Client: The target is the flagellar export chaperone FliS from Planctomycetota: MKGLETYQENTIITQSPGRIVVMLYDGAIKFLRYAITEMQAGNHEEKAKYMNKAEDIITELDTVLDMETGGEIAVNLRALYTFMIKNIHEGNIKKDPTKLEEVIKLLEELNQSWKAITN

The starting antibody Fv, with each chain (HC and LC) numbered sequentially, is: VH: QVQLVESGGGVVQPGRSLRLSCAASGFTFSDYKMHWVRQAPGKGLEWVAVIYRDDGLIYYADSVKGRFTISRDNSKNTLYLQMNSLRAEDTAVYYCARQEGYRGSRGGGIGIWGQGTMVTVSS VL: DIQMTQSPSTLSASVGDRVTITCRASQSVSDILAWYQQKPGKAPKLLIYKASTLQSGVPLRFSGSGSGTEFTLTISSLQPDDFATYYCQQLGLGATFGQGTKVEIK

Predicted starting complex, target first:
């Protein structure tokens, strides 16, 4: 796991902006699925680790938004990322995997759009 | 109260390795992104690397990619920098630094700095 | 890496002067830009983040403006404590610094 995470992070540094976004989305989805698995297994320390990793990725996506030139799309994406972080926190507190599943579904929908324009 | 203390600096020959440590206290270390920033004598600030919470994301400056490794041990409240294949241009004071912005906050600057540790790479 | 270019490199000024320092990014960094003050032998001090937000405890004579690729730090009336070197830093992709601007007594 450590080696794969290090590889993905280093690859993100060297990729084009569009490919970087797709890789961040894929990473966030992966870590949220791991968090759900650990939550269901009662492994709260490992669950928190994967939730933090996913939150960090979503925060990175929020940080790289171009609010000056992105207009309404950037505003909407920021609102969606804020919602995702809130759901991750709520899912952690309530031990409710459906909150994380909502974030995964939204990330998957957005990632399809990114993949369509990244080719 | 909030404090960062670097250690592990010294004089080394080119091509050798050195490991820096930074002890954090007075705050919840695992909640913050941490940076290494260096400053060569008489020169400006140069960002080296950042590590996100629980080592979720790591970024390096181009000048150190492949040679330096940033890491953290949240159970020990310690940040590390492994520096391999050292060059004369790596000579600098190395600062441990905390990026402001608690969990999910965006756009914070670096508000907490250590006093730095000197690394000299010389024949 | 995103390149950050400050101007001027050195600036001579008197107490009471209005001082302006410019920072240009090689590509858009939105508003994710910080300004720092550094005095000899000391660690840097955060002044401004998100281009224009004043850090707590920093005097009101400091202000920041700009977005995208061009940013400005302004000191409205220079004080003796303000003779120092100033750096901009983008934190959008990585965290690269400008080369610095030394503000010296005239």
């Amino acid at each position: 796991m450590k080696g794969l995470e290090t590889y993905q992070e280093n690859t993100i540094i060297t990729q084009s902006p569009g490919r970087i976004v797709v890789m961040l989305y894929d990473g966030a989805i992966k870590f949220l699925r791991y968090a759900i698995t650990e939550m269901q297994a009662g492994n709260h320390e490992e669950k928190a680790k994967y939730m933090n990793k996913a939150e960090d990725i979503i925060t990175e996506l929020d940080t790289v938004l171009d609010m000056e030139t992105g207009g309404e799309i950037a505003v909407n994406l920021r609102a969606l990322y804020t919602f995702m972080i809130k759901n991750i926190h709520e899912g952690n507190i309530k031990k409710d995997p459906t909150k994380l599943e909502e974030v995964i579904k939204l990330l998957e929908e957005l990632n399809q759009s990114w993949k369509a324009i990244t080719n | 109260q909030v404090q960062l203390v670097e250690s592990g600096g010294g004089v080394v020959q080119p091509g050798r390795s050195l490991r820096l440590s930074c002890a954090a206290s007075g705050f919840t270390f695992s909640d913050y992104k941490m940076h290494w920033v260096r400053q060569a004598p008489g020169k400006g600030l140069e960002w080296v690397a950042v590590i996100y919470r629980d080592d979720g994301l790591i970024y390096y400056a181009d000048s150190v990619k492949g040679r330096f490794t940033i890491s953290r041990d949240n159970s020990k409240n310690t940040l590390y920098l492994q520096m391999n294949s050292l060059r004369a241009e790596d000579t600098a004071v190395y600062y441990c630094a905390r990026q402001e912005g608690y969990r999910g906050s965006r756009g914070g600057g670096i508000g907490i700095w250590g006093q730095g540790t000197m690394v000299t790479v010389s024949s | 890496d995103i390149q950050m270019t400050q101007s001027p490199s050195t600036l001579s000024a008197s107490v009471g002067d209005r001082v302006t320092i410019t920072c240009r990014a090689s590509q858009s960094v939105s508003d994710i830009l910080a300004w720092y003050q550094q005095k000899p032998g000391k660690a840097p001090k955060l002044l401004i983040y998100k281009a224009s937000t004043l850090q707590s405890g920093v005097p009101l004579r400091f202000s920041g403006s700009g977005s995208g690729t061009e940013f400005t730090l302004t000191i409205s009336s220079l004080q003796p404590d303000d003779f120092a070197t100033y750096y901009c830093q983008q934190l959008g992709l990585g965290a690269t610094f400008g080369q610095g601007t030394k503000v010296e007594i005239k």

Where does it sit?

Consultant: Mainly on an acid-rich helical stretch of the target, Asn52 to Val64, and the following loop through Glu68. HC CDR-H2 meets the target's Asn52, Lys53, Glu55, Asp56 and Glu60, while CDR-H3 arginines pair with Glu55 and Asp62. All structures and binding effects here are a model's predictions, presumably sensible but not measured.

Client: What does LC G92R do?

Consultant: It gives a predicted gain and becomes the current lead. In CDR-L3, Gly92 only grazes the target, whereas arginine packs against target Val64 and hydrogen-bonds to its backbone. LC Ile32 also gains contact with target Thr63. The long side chain probably bridges a gap.

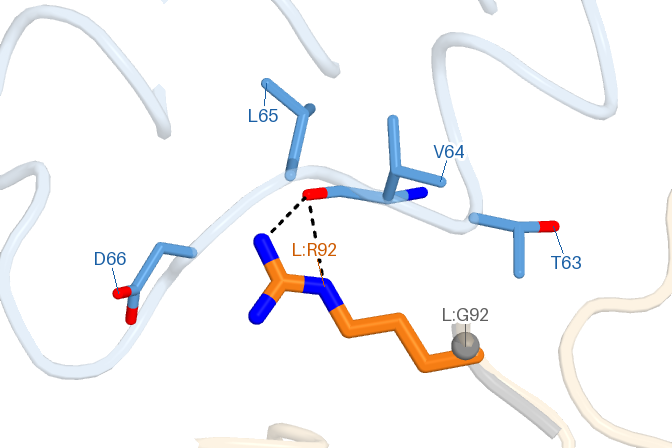
LC G92R beside target Thr63 to Asp66, with the old residue gray, the new orange and the target blue. Each close-up shows one of several predicted models, with close polar atoms joined by dashes; the text follows the consensus of the predictions, so the two can differ.

Client: And HC G56A, in CDR-H2?

Consultant: Predicted binding is reduced. The antibody adopts a different pose, trading glycine's faint contact with target Lys53 for an equally faint one with Thr82. This loop may need glycine's flexibility with its present neighbours.

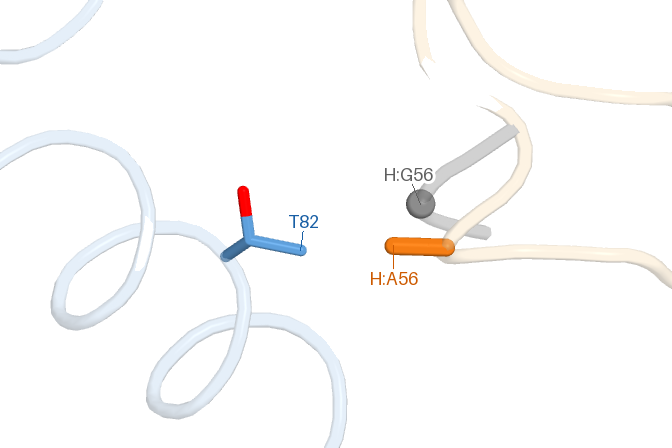
HC G56A near target Thr82, with the old binder laid onto the new pose.

Client: What about HC Y52V?

Consultant: That is a predicted loss. Tyr52 packs on target Asp56 and hydrogen-bonds to Glu60; valine touches both but cannot make that bond. The pose shifts, and although HC Lys33 picks up Glu60, HC Arg53 loses its salt bridge to target Glu55.

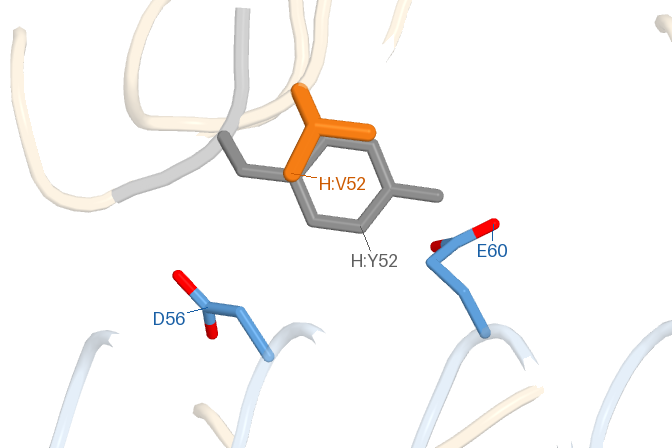
HC Y52V with target Asp56 and Glu60.

Client: How does HC D55E + HC R103Q + LC S30L fare?

Consultant: It brings a large predicted loss, with no reliable placement on the target. In the current lead, HC Asp55 and Arg103 form salt bridges with target Lys53 and Glu55 respectively, and LC Ser30 brushes Met67. Removing arginine's charge may matter, but the swaps cannot be separated.

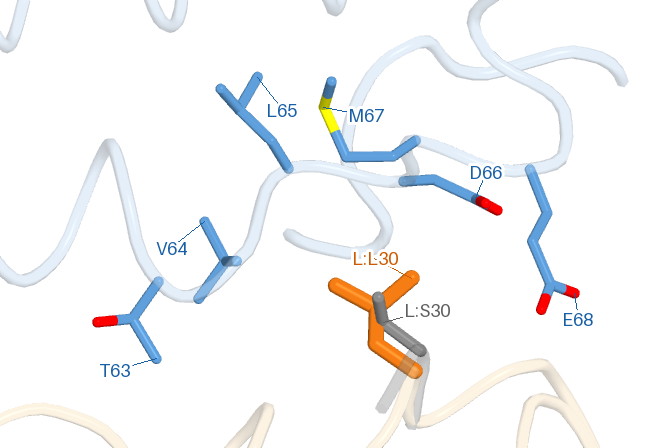
LC S30L beside target Thr63 to Glu68.

Client: What happens with HC Y59E?

Consultant: It is predicted to be severely damaging, and the pose becomes uncertain. Tyr59 lies against target Ile12 and Glu60, hydrogen-bonding to the latter. Glutamate probably sacrifices that packing while setting one negative charge against another.

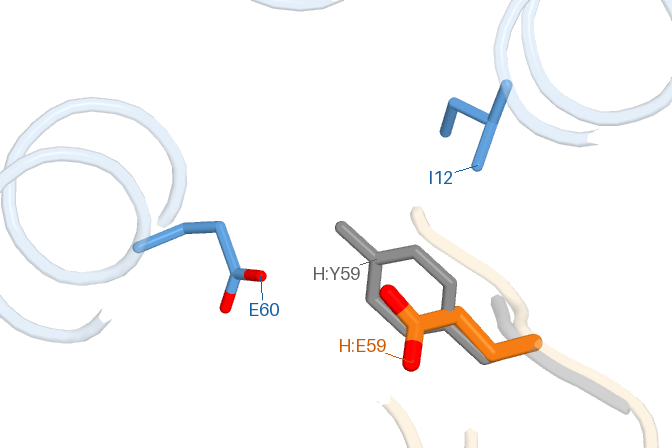
HC Y59E near target Ile12 and Glu60, laid onto the earlier pose.

Client: And LC D31K, in CDR-L1?

Consultant: Predicted binding is sharply reduced, with no dependable pose. Asp31 has no lasting contact with the target, so the contacts leave this unexplained.

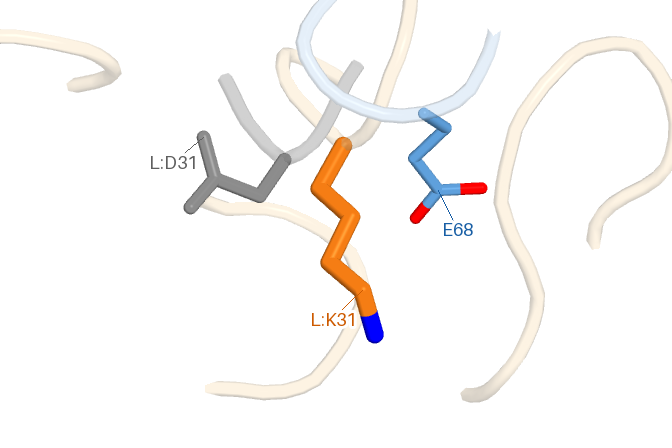
LC D31K with target Glu68.

Client: What of HC Y52F + LC D31N + LC R92K?

Consultant: This variant is predicted to be tolerated, with no clear advantage, so the current lead stays. HC Phe52 packs on target Asp56 and Glu60, LC Lys92 still rests on target Val64, and LC Asn31 makes no steady contact. The hydrogen bonds from positions 52 and 92 disappear, suggesting that bulk matters more at both.

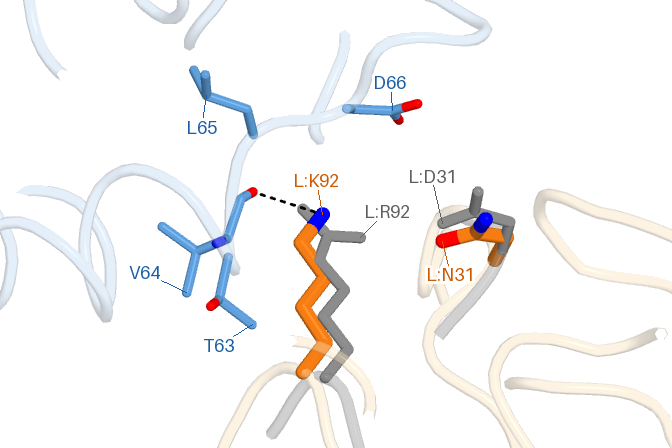
LC R92K + LC D31N near target Thr63 to Asp66.

Client: What does LC D31R give?

Consultant: A large predicted loss, and no trustworthy pose. Since the variant with asparagine holds up, losing aspartate's charge seems an insufficient explanation. Long, positive side chains appear unwelcome here, though no contact shows why.

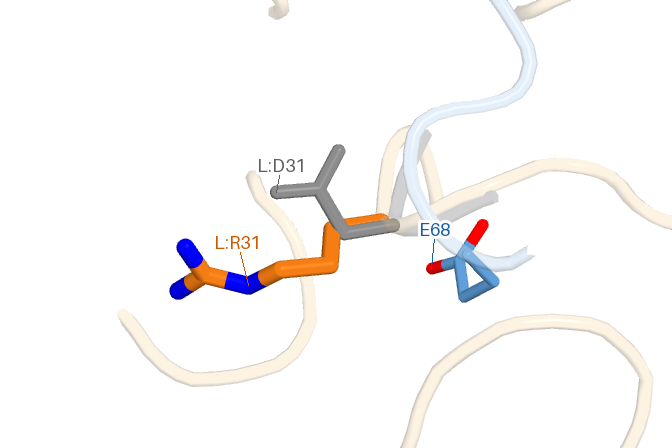
LC D31R near target Glu68, laid onto the earlier pose.

Client: How about HC D54S + HC D55R + HC G56A?

Consultant: Predicted binding is improved, making this the current lead. Ser54 gives up aspartate's hydrogen bond to target Asn52 but packs there, keeps the backbone bond to Lys53 and adds bonds to Asp56. Arg55 barely reaches the target, losing both the salt bridge to Lys53 and the repulsion from Glu5. Ala56, damaging alone, now packs on target Lys53. Shedding two acids may suit this acidic surface, but this variant cannot apportion the credit.

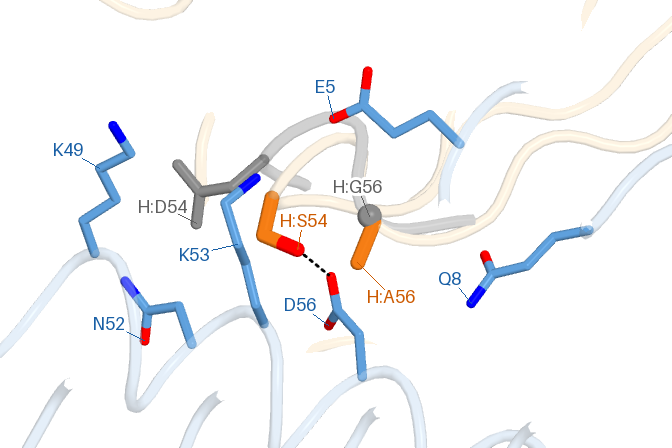
HC D54S + HC G56A with target residues including Asn52, Lys53 and Asp56.

Client: And HC I58L + HC Y59W + LC R92S?

Consultant: Together they are predicted to be very damaging, leaving no convincing pose. HC Ile58 only skims target Gln8 and Glu9, but HC Tyr59 and LC Arg92 hold target Glu60 and Val64 respectively. Tryptophan may crowd its site and serine may be too short; neither is tested alone.

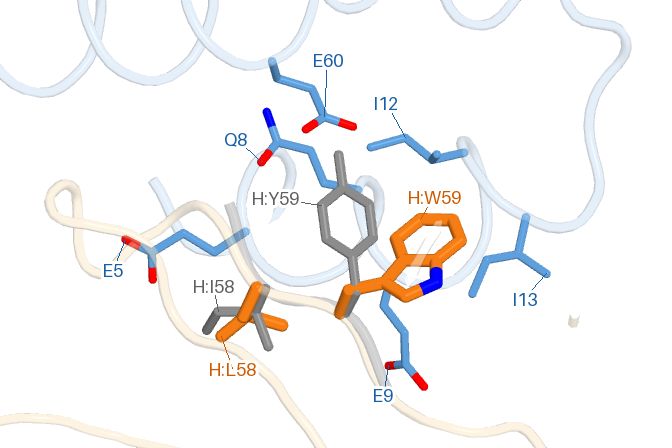
HC Y59W + HC I58L near target Glu9, Ile12 and Glu60, laid onto the earlier pose.

Client: What comes of LC S30N?

Consultant: The swap is predicted to be advantageous and joins the current lead. Ser30 hydrogen-bonds to the backbone of target Leu65. Asparagine keeps that bond, adds another to the Met67 backbone and packs on Met67, its longer amide apparently suiting the exposed loop. Elsewhere, HC Arg53 gains a bond to target Asn52, while LC Ser67 loses one to target Glu68.

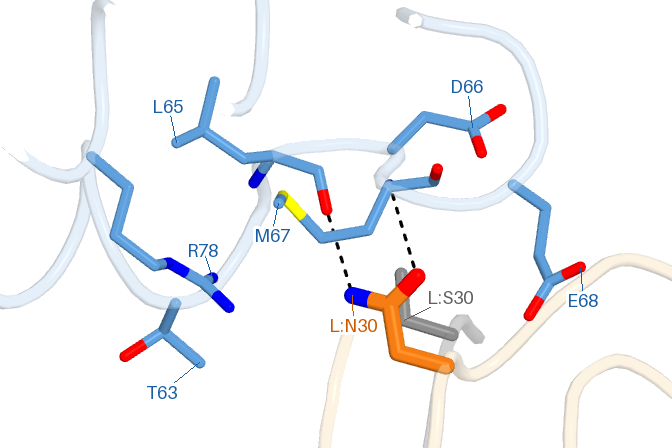
LC S30N beside target Leu65 to Glu68.

Client: What about nearby LC S28Y?

Consultant: Predicted binding is greatly reduced, and the placement becomes unreliable. Ser28 sits against target Glu68, where an aromatic ring may not fit.

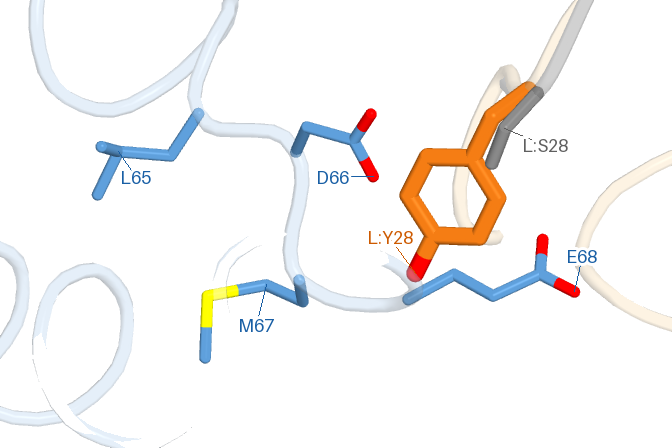
LC S28Y beside target Leu65 to Glu68.

Client: And HC R55D, restoring the original residue?

Consultant: The result is a predicted loss. Aspartate replaces an unfavourable approach to target Lys53 with a salt bridge, yet HC Ser54 loses its Asn52 packing and Lys53 backbone bond, and HC Lys65 leaves target Ile13. Arginine thus seems to help in this setting, perhaps by positioning the loop.

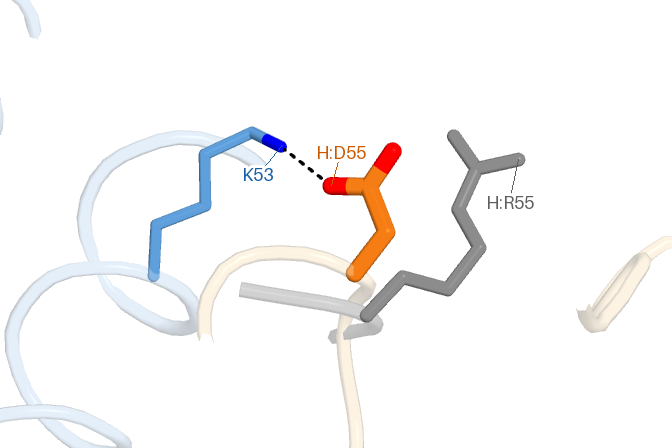
HC R55D with target Lys53.

Client: What does LC L93I change?

Consultant: Predicted binding is essentially unchanged, and the current lead keeps leucine. Both side chains pack on target Val64, so either hydrophobic shape seems adequate.

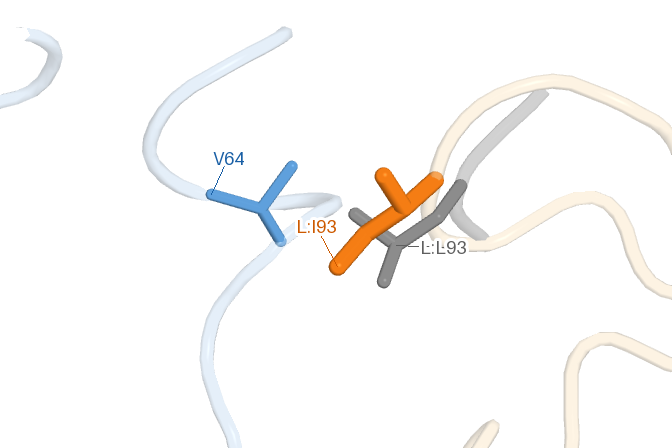
LC L93I with target Val64.

Client: Which design comes out best overall?

Consultant: The one carrying HC D54S + HC D55R + HC G56A + LC S30N + LC G92R. It has a confidently modelled interface and a large predicted gain over the start: VH: QVQLVESGGGVVQPGRSLRLSCAASGFTFSDYKMHWVRQAPGKGLEWVAVIYRSRALIYYADSVKGRFTISRDNSKNTLYLQMNSLRAEDTAVYYCARQEGYRGSRGGGIGIWGQGTMVTVSS VL: DIQMTQSPSTLSASVGDRVTITCRASQSVNDILAWYQQKPGKAPKLLIYKASTLQSGVPLRFSGSGSGTEFTLTISSLQPDDFATYYCQQLRLGATFGQGTKVEIK

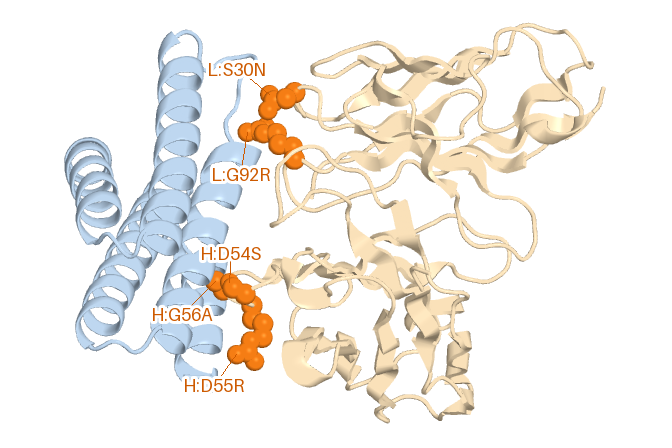
The final complex, with the target pale blue, the binder pale orange and changed side chains as orange spheres.

Client: So what does this target want from a binder?

Consultant: The predictions favor aromatics at HC 52 and 59 against target Asp56 and Glu60, with tyrosine the safest at 59. Arginines at HC 53, 103 and 106 pair with the target's Glu55, Asp56 and Asp62, though their separate value is untested. Around target Lys53, the favored HC combination is Ser54, Arg55 and Ala56. Target Val64 suits a long, basic side chain at LC 92 and a branched hydrophobic one at LC 93, while the following loop's backbone suits asparagine at LC 30.

They argue against valine at HC 52, glutamate at HC 59, alanine at HC 56 on its own, tyrosine at LC 28, and lysine or arginine at LC 31. Even on this acidic surface, positive charge is favored only in particular places, and a salt bridge may not be worth disturbing the contacts around it.